Target, a bifunctional 4-hydroxy-2-oxoglutarate aldolase/2-dehydro-3-deoxy-phosphogluconate aldolase from Cytophagales: MARFDKNTTLAQVSATGLVPLFTHNDLDICLGVLRACYAAGVRVFEFTNRTENSYTNFKELISIAETEMPEMILGIGTIYDAATAKKYIEIGTNFIVAPIMNPEVGAVCQEAGIPWMPGVMTVTEIYNARVAGAEFIKVFPGEVLGPAFVKALKGPMADVQVMVTGGVSPTSESLKTWFGAGATAVGIGSQLVPKEVLASKNFAEVTNIVGYALNIIKELKA

Starting design, an 84-residue minibinder: SSSFIKKFLSLDYPTARKVQELAEAGDNEAAKELLREGAGIDVEDAEAEIKETGMSEEEAEKLKEKNNGNLLLVLLVYALFRSR

The predicted pose of the binder on its target:
Amino acid sequence: MARFDKNTTLAQVSATGLVPLFTHNDLDICLGVLRACYAAGVRVFEFTNRTENSYTNFKELISIAETEMPEMILGIGTIYDAATAKKYIEIGTNFIVAPIMNPEVGAVCQEAGIPWMPGVMTVTEIYNARVAGAEFIKVFPGEVLGPAFVKALKGPMADVQVMVTGGVSPTSESLKTWFGAGATAVGIGSQLVPKEVLASKNFAEVTNIVGYALNIIKELKA
Amino acid sequence: SSSFIKKFLSLDYPTARKVQELAEAGDNEAAKELLREGAGIDVEDAEAEIKETGMSEEEAEKLKEKNNGNLLLVLLVYALFRSR
Repeated sequence: MARFDKNTTLAQVSATGLVPLFTHNDLDICLGVLRACYAAGVRVFEFTNRTENSYTNFKELISIAETEMPEMILGIGTIYDAATAKKYIEIGTNFIVAPIMNPEVGAVCQEAGIPWMPGVMTVTEIYNARVAGAEFIKVFPGEVLGPAFVKALKGPMADVQVMVTGGVSPTSESLKTWFGAGATAVGIGSQLVPKEVLASKNFAEVTNIVGYALNIIKELKA
Repeated sequence: SSSFIKKFLSLDYPTARKVQELAEAGDNEAAKELLREGAGIDVEDAEAEIKETGMSEEEAEKLKEKNNGNLLLVLLVYALFRSR
């Protein structure tokens, strides 16, 4: 059962503007990254269903976050179908992110009262996602579509809320480009957790990197 | 918004981190040079900008005491706290 209501989750995505995404088979590494992001000021975090241990690790992360990181809105990404969505809903995901727009996943999220953020590459997919109940659209992959796609959406769909994922760097130049084009938030993965930092388990450095990105976004919104 | 904060955040993270490390170590001249070369920041201009935004001399002195008289650290703390 989700711990946060839909409107709280959607508001936090917009307020922070950054949704880190991460997964690892080792639970201790997942915890280290999650704690580091929370310490930096992250309040919405996307774990991804990409490894053998994703379900087991997510179940543990949900439980631990409830007591240790009470304001962290933890959700699951890389969800393709309704059956998998239901499994994560049962263990308490607060939102579902998908790389595709599958309206059956949308229906399950709607019944559960949680946000569904489907990945889209076309205006038609965005329209169909919104009809199917999506309040926030994942533009993915961002590096293929470019900022011009996001900017163009604002003409016919001025109120569309967009999270750009794929090809977003935690730099002033990249973030200025995407937020300037009209992105509401960005999803950033491996660039927040460089391989050397992860290998040495230097989670304090993850906090520094993520905090710097949040500071850039805050300055852009000021 | 502060010109110092915008210019500082234009640095890539490794360079911004190095500026912080140099200032914390007391290598103020090296930190100032890196700010000038990397972001076009003159620390004296940043000081004037902060005074124009209304930080009192009393507030500035308290920050200097907390940072062992290191003015560059004062500017970084002020910029980061104000943006929060």

The site was a helical surface running from target Glu205 to Glu219. Binder Phe8, Leu9, Tyr13 and Ala16 surrounded target Tyr212, while binder Ile5 and Lys6 lay against target Glu219 and binder Arg17 formed a salt bridge with target Glu205. All structures and binding outcomes were computed predictions, not measurements. Each mutant was made from and compared with the reference, the best design up to that point.

Mutant 1 carried L11V and S83E. Binder Leu11, in a loop, had made a backbone hydrogen bond to target Tyr212, and binder Ser83 had grazed target Asn215 and Lys218. This binder was predicted to be a far weaker hit than the reference and was dropped. It could not be placed reliably on the target. A β-branched valine may have distorted the loop, or the glutamate may have been repelled by target Glu219.

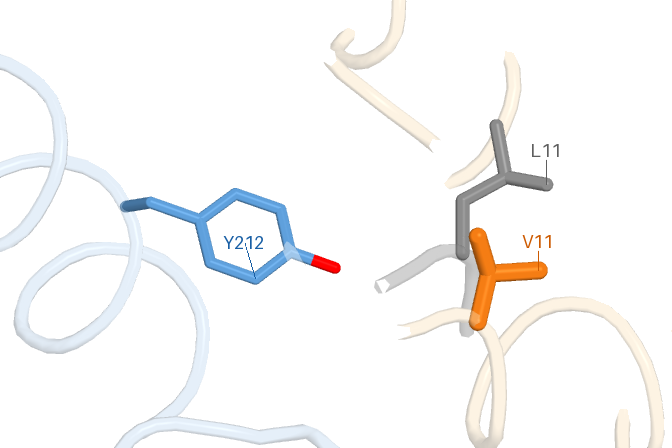
L11V near target Tyr212, with the old side chain in gray, the new one in orange and the target in blue. In every panel, a dashed line is a polar contact in that particular model; the text goes by what most predictions agree on, which may be fewer bonds.

Mutant 2 combined E37K, L80I and S83N. Binder Glu37, in helix 3, had no lasting target contact, while Leu80, in helix 6, brushed target Asn215, as did Ser83. The resulting design was a looser predicted binder and was discarded. Ile80 gained a backbone hydrogen bond to target Asn215 and Asn83 met target Lys218, but binder Lys6 left target Glu219. These contacts did not clearly explain the decline.

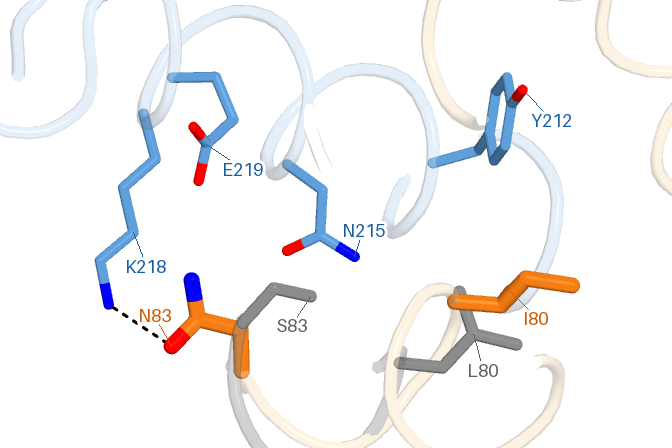
S83N and L80I with target Tyr212, Asn215, Lys218 and Glu219.

Mutant 3 paired F8L with L11V. Both original residues had made backbone hydrogen bonds to target Tyr212, and Phe8, in helix 1, also rested against it. With these mutations, the modelled interaction was severely undermined, and the reference stood. No dependable binding mode emerged. Both L11V mutants had now fared badly, casting suspicion on valine, although it was never tested alone.

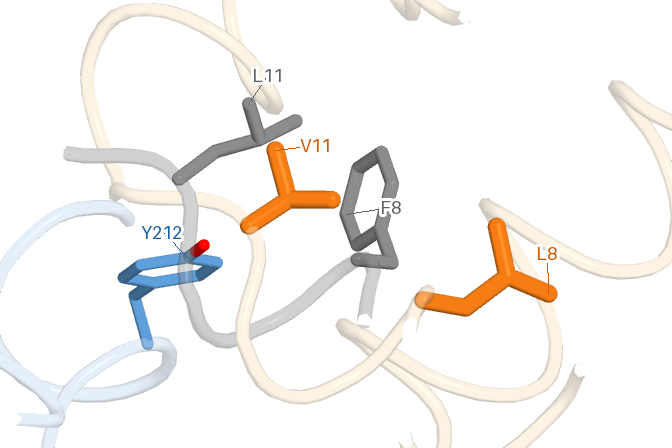
F8L and L11V beside target Tyr212.

Mutant 4 introduced K6N, L9Y and A16Y. In binder helix 1, Lys6 had touched target Glu219, and Leu9 had spanned target Tyr212, Asn215, Ile216 and Glu219. Ala16, in helix 2, had faced target Tyr212. The binder was a far weaker predicted hit and was not kept. Its placement was uncertain, but two added tyrosines plausibly overcrowded the space around the target's ring.

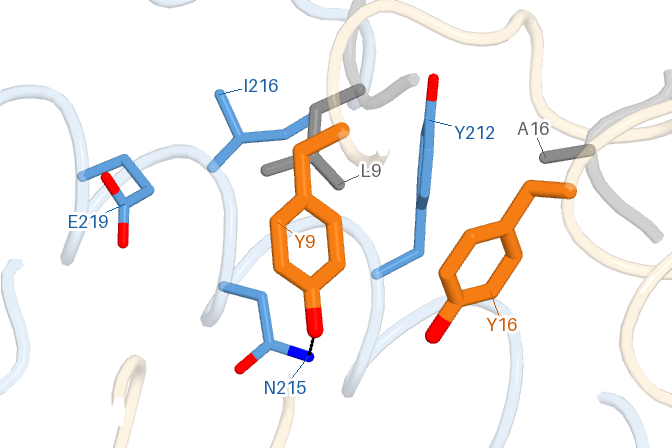
L9Y and A16Y with target Tyr212, Asn215, Ile216 and Glu219.

Mutant 5 carried L80M and S83N, replacing two binder residues that had only skimmed target Asn215 and, for Ser83, Lys218. The result was a tighter predicted binder, which became the reference. Met80 reached target Tyr212, and target Asn215 formed hydrogen bonds with binder Asn83 and the backbone at Ala79 and Met80. Binder Phe81 also met target Asn208, although Lys6 lost its contact. Since S83N had also appeared in mutant 2, the flexible, unbranched methionine seemed the likelier reason for the closer fit.

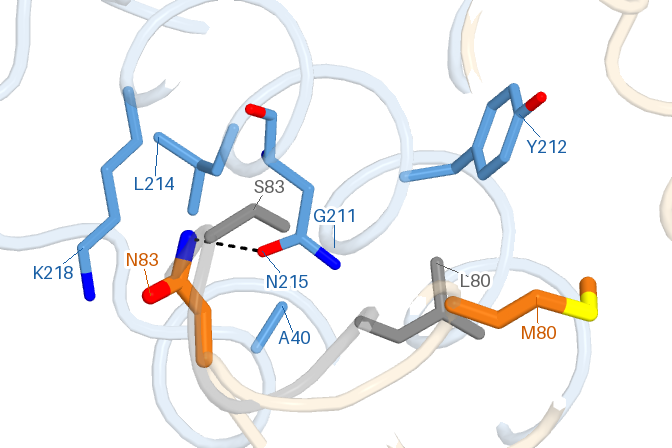
S83N and L80M with target Ala40, Gly211, Tyr212, Leu214, Asn215 and Lys218.

Mutant 6 combined N68G with the reversion N83S. Binder Asn68, in a loop, had no persistent target contact, whereas Asn83 had hydrogen-bonded to target Asn215. The predicted interaction was essentially undisturbed, and the reference kept both asparagines. Neither new residue engaged the target steadily. The Asn83 hydrogen bond therefore appeared dispensable, again pointing to Met80 for the earlier gain.

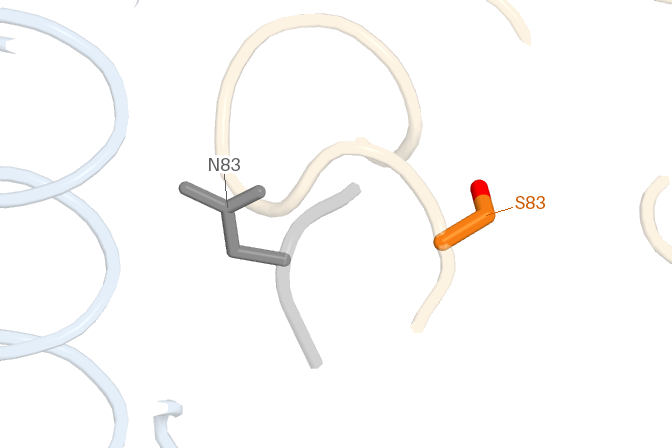
N83S, with no target residue close enough to be drawn.

Mutant 7 carried A16S and R84M. Binder Ala16 had sat against target Tyr212, and the terminal Arg84 had lightly touched target Ala39, Ala40 and Thr207. This binder was computed to be a much weaker hit and was set aside. No reliable complex was obtained. A hydroxyl may have been costly to bury against the tyrosine ring, but removal of the arginine's charge could also have contributed.

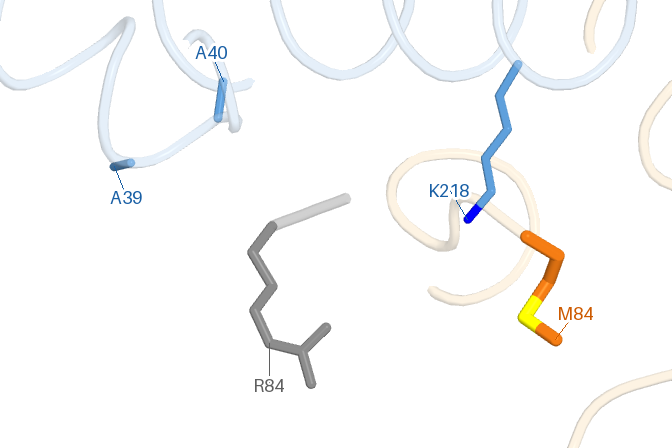
R84M with target Ala39, Ala40 and Lys218.

Mutant 8 introduced Y13M and R82H. Binder Tyr13, in helix 2, had hydrogen-bonded to target Glu205 and covered target Asn208, Ile209 and Tyr212. Binder Arg82, in the C-terminal tail, had formed a salt bridge with target Glu219 while lying against the like-charged Lys218. The resulting design was predicted to bind far more loosely, leaving the reference in place. Its contacts could not be assigned with confidence. Methionine probably could not replace the broad aromatic face, although its effect was not separated from that of R82H.

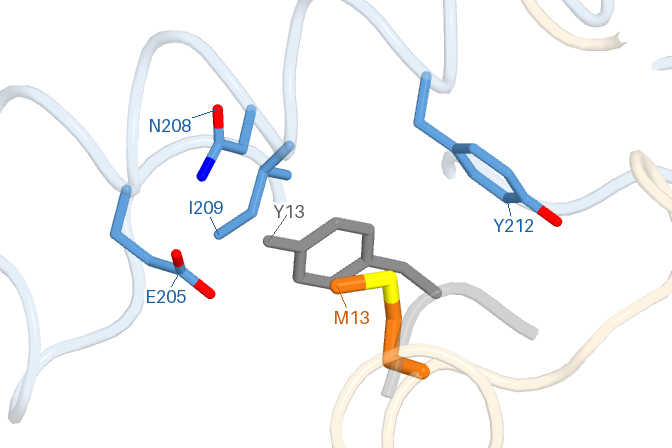
Y13M with target Glu205, Asn208, Ile209 and Tyr212.

Mutant 9 combined I5K, Y13F and R82T. Binder Ile5 and Arg82 had both contacted target Glu219, and Tyr13 had hydrogen-bonded to target Glu205. Owing to these mutations, the modelled interaction was undermined, and none was retained. Lys5 stayed against target Glu219, and Phe13 preserved the ring packing without the hydrogen bond. Thr82 traded the salt bridge for a backbone hydrogen bond to target Asn215, binder Ala79 lost its own bond to that residue, and binder Asn83 met target Lys218. The missing hydroxyl was one plausible cost among several.

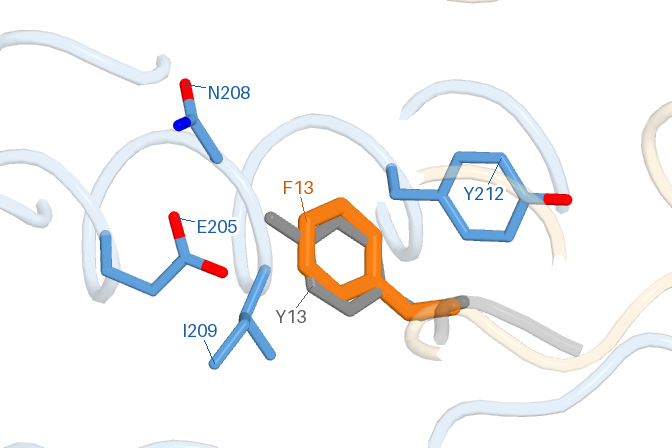
Y13F with target Glu205, Asn208, Ile209 and Tyr212.

Mutant 10 carried A79H and R84Y. Binder Ala79, in helix 6, had made a backbone hydrogen bond to target Asn215, and Arg84 had grazed target Ala39, Ala40 and Thr207. The binder was a far weaker hit in the prediction, and the reference was unchanged. No trustworthy pose was found. Either new ring may have hindered the close approach of the binder's C-terminal segment.

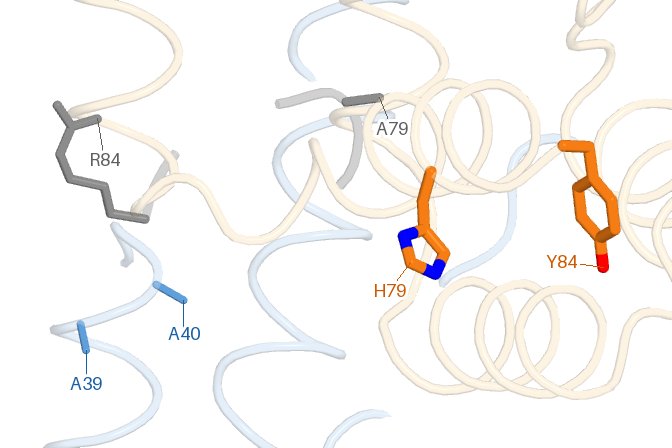
R84Y and A79H with target Ala39 and Ala40.

Mutant 11 paired E24Q with R82P. Binder Glu24, in helix 2, had made no stable target contact, while Arg82 had lain against target Lys218 and Glu219. The resulting design was expected to bind more tightly and became the reference. Pro82 settled against target Ala40 and Gly211, small residues that leave room for a compact ring. Relief of repulsion from target Lys218 and a stiffer tail may have outweighed the lost salt bridge. Mutants with histidine or threonine here had not improved, suggesting that shape mattered beyond charge removal, though E24Q may also have helped.

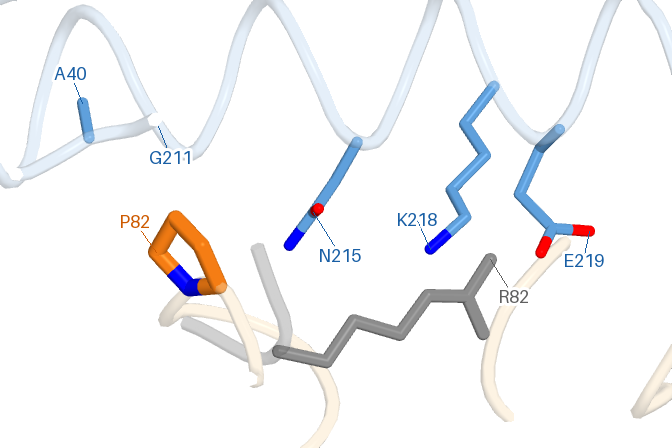
R82P with target Ala40, Gly211, Asn215, Lys218 and Glu219.

Mutant 12 introduced F8L, A16L and P82I. Binder Phe8 had made a backbone hydrogen bond to target Tyr212, Ala16 had abutted the same residue, and Pro82 had covered target Ala40 and Gly211. Together the mutations greatly undermined the predicted interaction and were discarded. The binding mode was unresolved. Leucine may have been too large at position 16, but the loss of either ring could also have mattered.

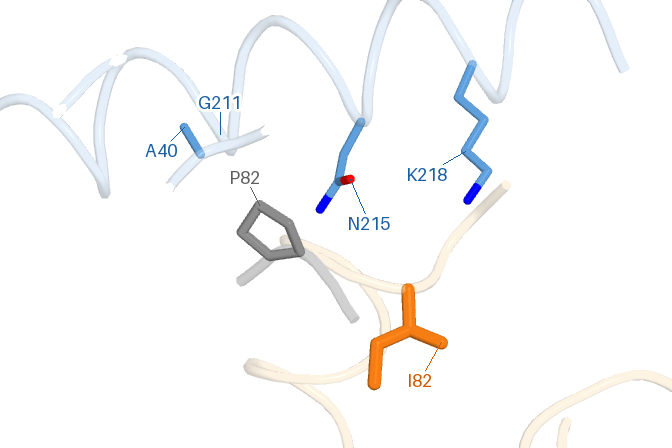
P82I with target Ala40, Gly211, Asn215 and Lys218.

Mutant 13 combined I5Y, L9F and A16M. Binder Ile5 had touched target Glu219, Leu9 had spanned the surface from target Tyr212 to Glu219, and Ala16 had adjoined target Tyr212. This binder was modelled as a far weaker hit and was not pursued. It had no well-defined position on the target. All three side chains had grown, so crowding was a reasonable inference, as in mutant 4.

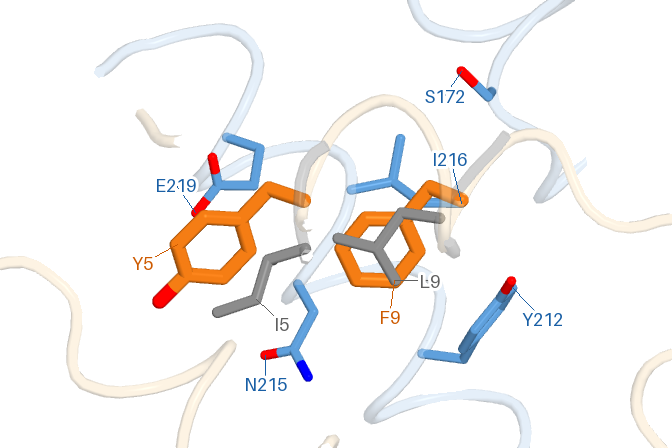
L9F and I5Y with target Ser172, Tyr212, Asn215, Ile216 and Glu219.

Mutant 14 carried I5Y and D12A. Binder Ile5 had leaned on target Glu219, and the loop residue Asp12 had made glancing contact with target Tyr212. The result was a much looser predicted binder, so the reference stood. Both new residues kept those contacts, but binder Ala79 lost its hydrogen bond to target Asn215, and Pro82 left target Gly211. The bulkier tyrosine may have shifted the binder, or removing the aspartate may have destabilized the start of helix 2.

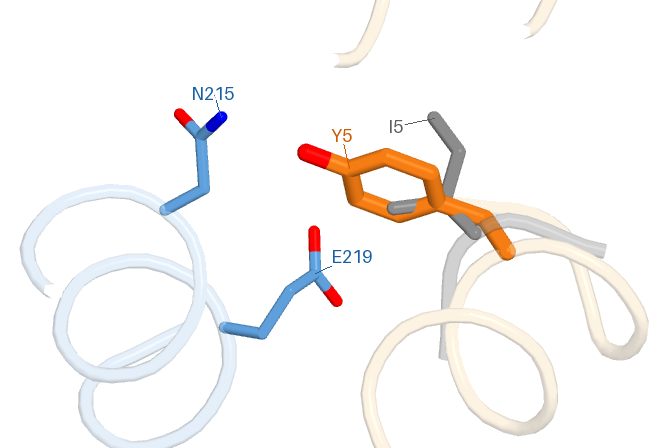
I5Y with target Asn215 and Glu219.

Mutant 15 introduced V19I, A60V and A79V. Binder Val19, in helix 2, and Ala60, in helix 5, had no sustained target contact, while Ala79 had made a backbone hydrogen bond to target Asn215. With these mutations, the predicted interaction was reinforced, and all three were kept. Val79 retained the hydrogen bond, and Ile19 and Val60 stayed out of the interface, so the contacts did not explain the gain. Slightly larger nonpolar side chains may have improved the binder's internal packing.

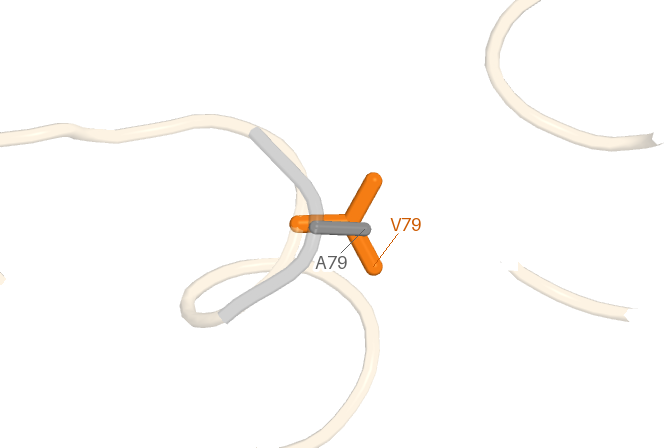
A79V, with no target residue near enough to be shown.

Mutant 15 was the best design overall and was predicted to bind far better than the starting design. It carried V19I, E24Q, A60V, A79V, L80M, R82P and S83N.

Final sequence: SSSFIKKFLSLDYPTARKIQELAQAGDNEAAKELLREGAGIDVEDAEAEIKETGMSEEEVEKLKEKNNGNLLLVLLVYVMFPNR

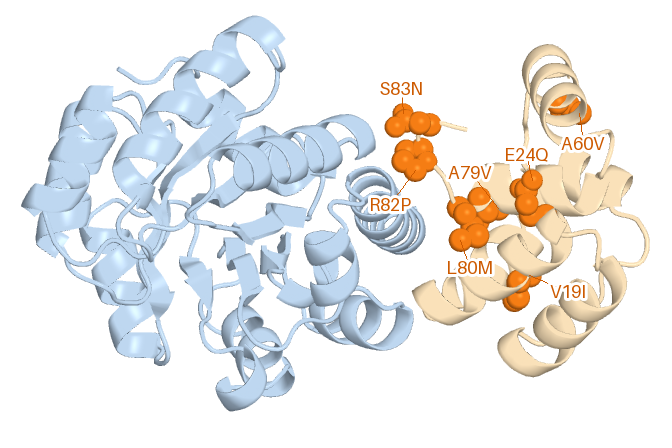
The final complex, with the target in pale blue, the binder in pale orange and the side chains that differ from the start as orange spheres.

The predictions favored a binder that enclosed target Tyr212 closely, with an aromatic Phe8, a medium-sized aliphatic Leu9, a small Ala16 and backbone hydrogen bonds from Phe8 and Leu11. Binder Tyr13 supplied both a broad ring and a hydrogen bond to target Glu205, which also paired with the positive charge of binder Arg17. At the other end of the site, target Glu219 lay against binder Ile5 and hydrogen-bonded to Ser1. The binder's C-terminal segment formed a second patch, with the Val79 backbone at target Asn215, Phe81 on target Asn208 and a compact Pro82 on target Ala40 and Gly211. Methionine was preferred to isoleucine at binder position 80, although neither Met80 nor Asn83 was among the final design's main contacts.

The predictions disfavored mutants with bulkier residues at binder positions 5, 9 or 16, serine at 16, valine at 11, histidine at 79, or replacements for Phe8, Tyr13 or Arg84. Because mutations always came in groups, these individual preferences remained inferences. Overall, the favored designs left the cluster around target Tyr212 intact while refining the C-terminal segment beside it.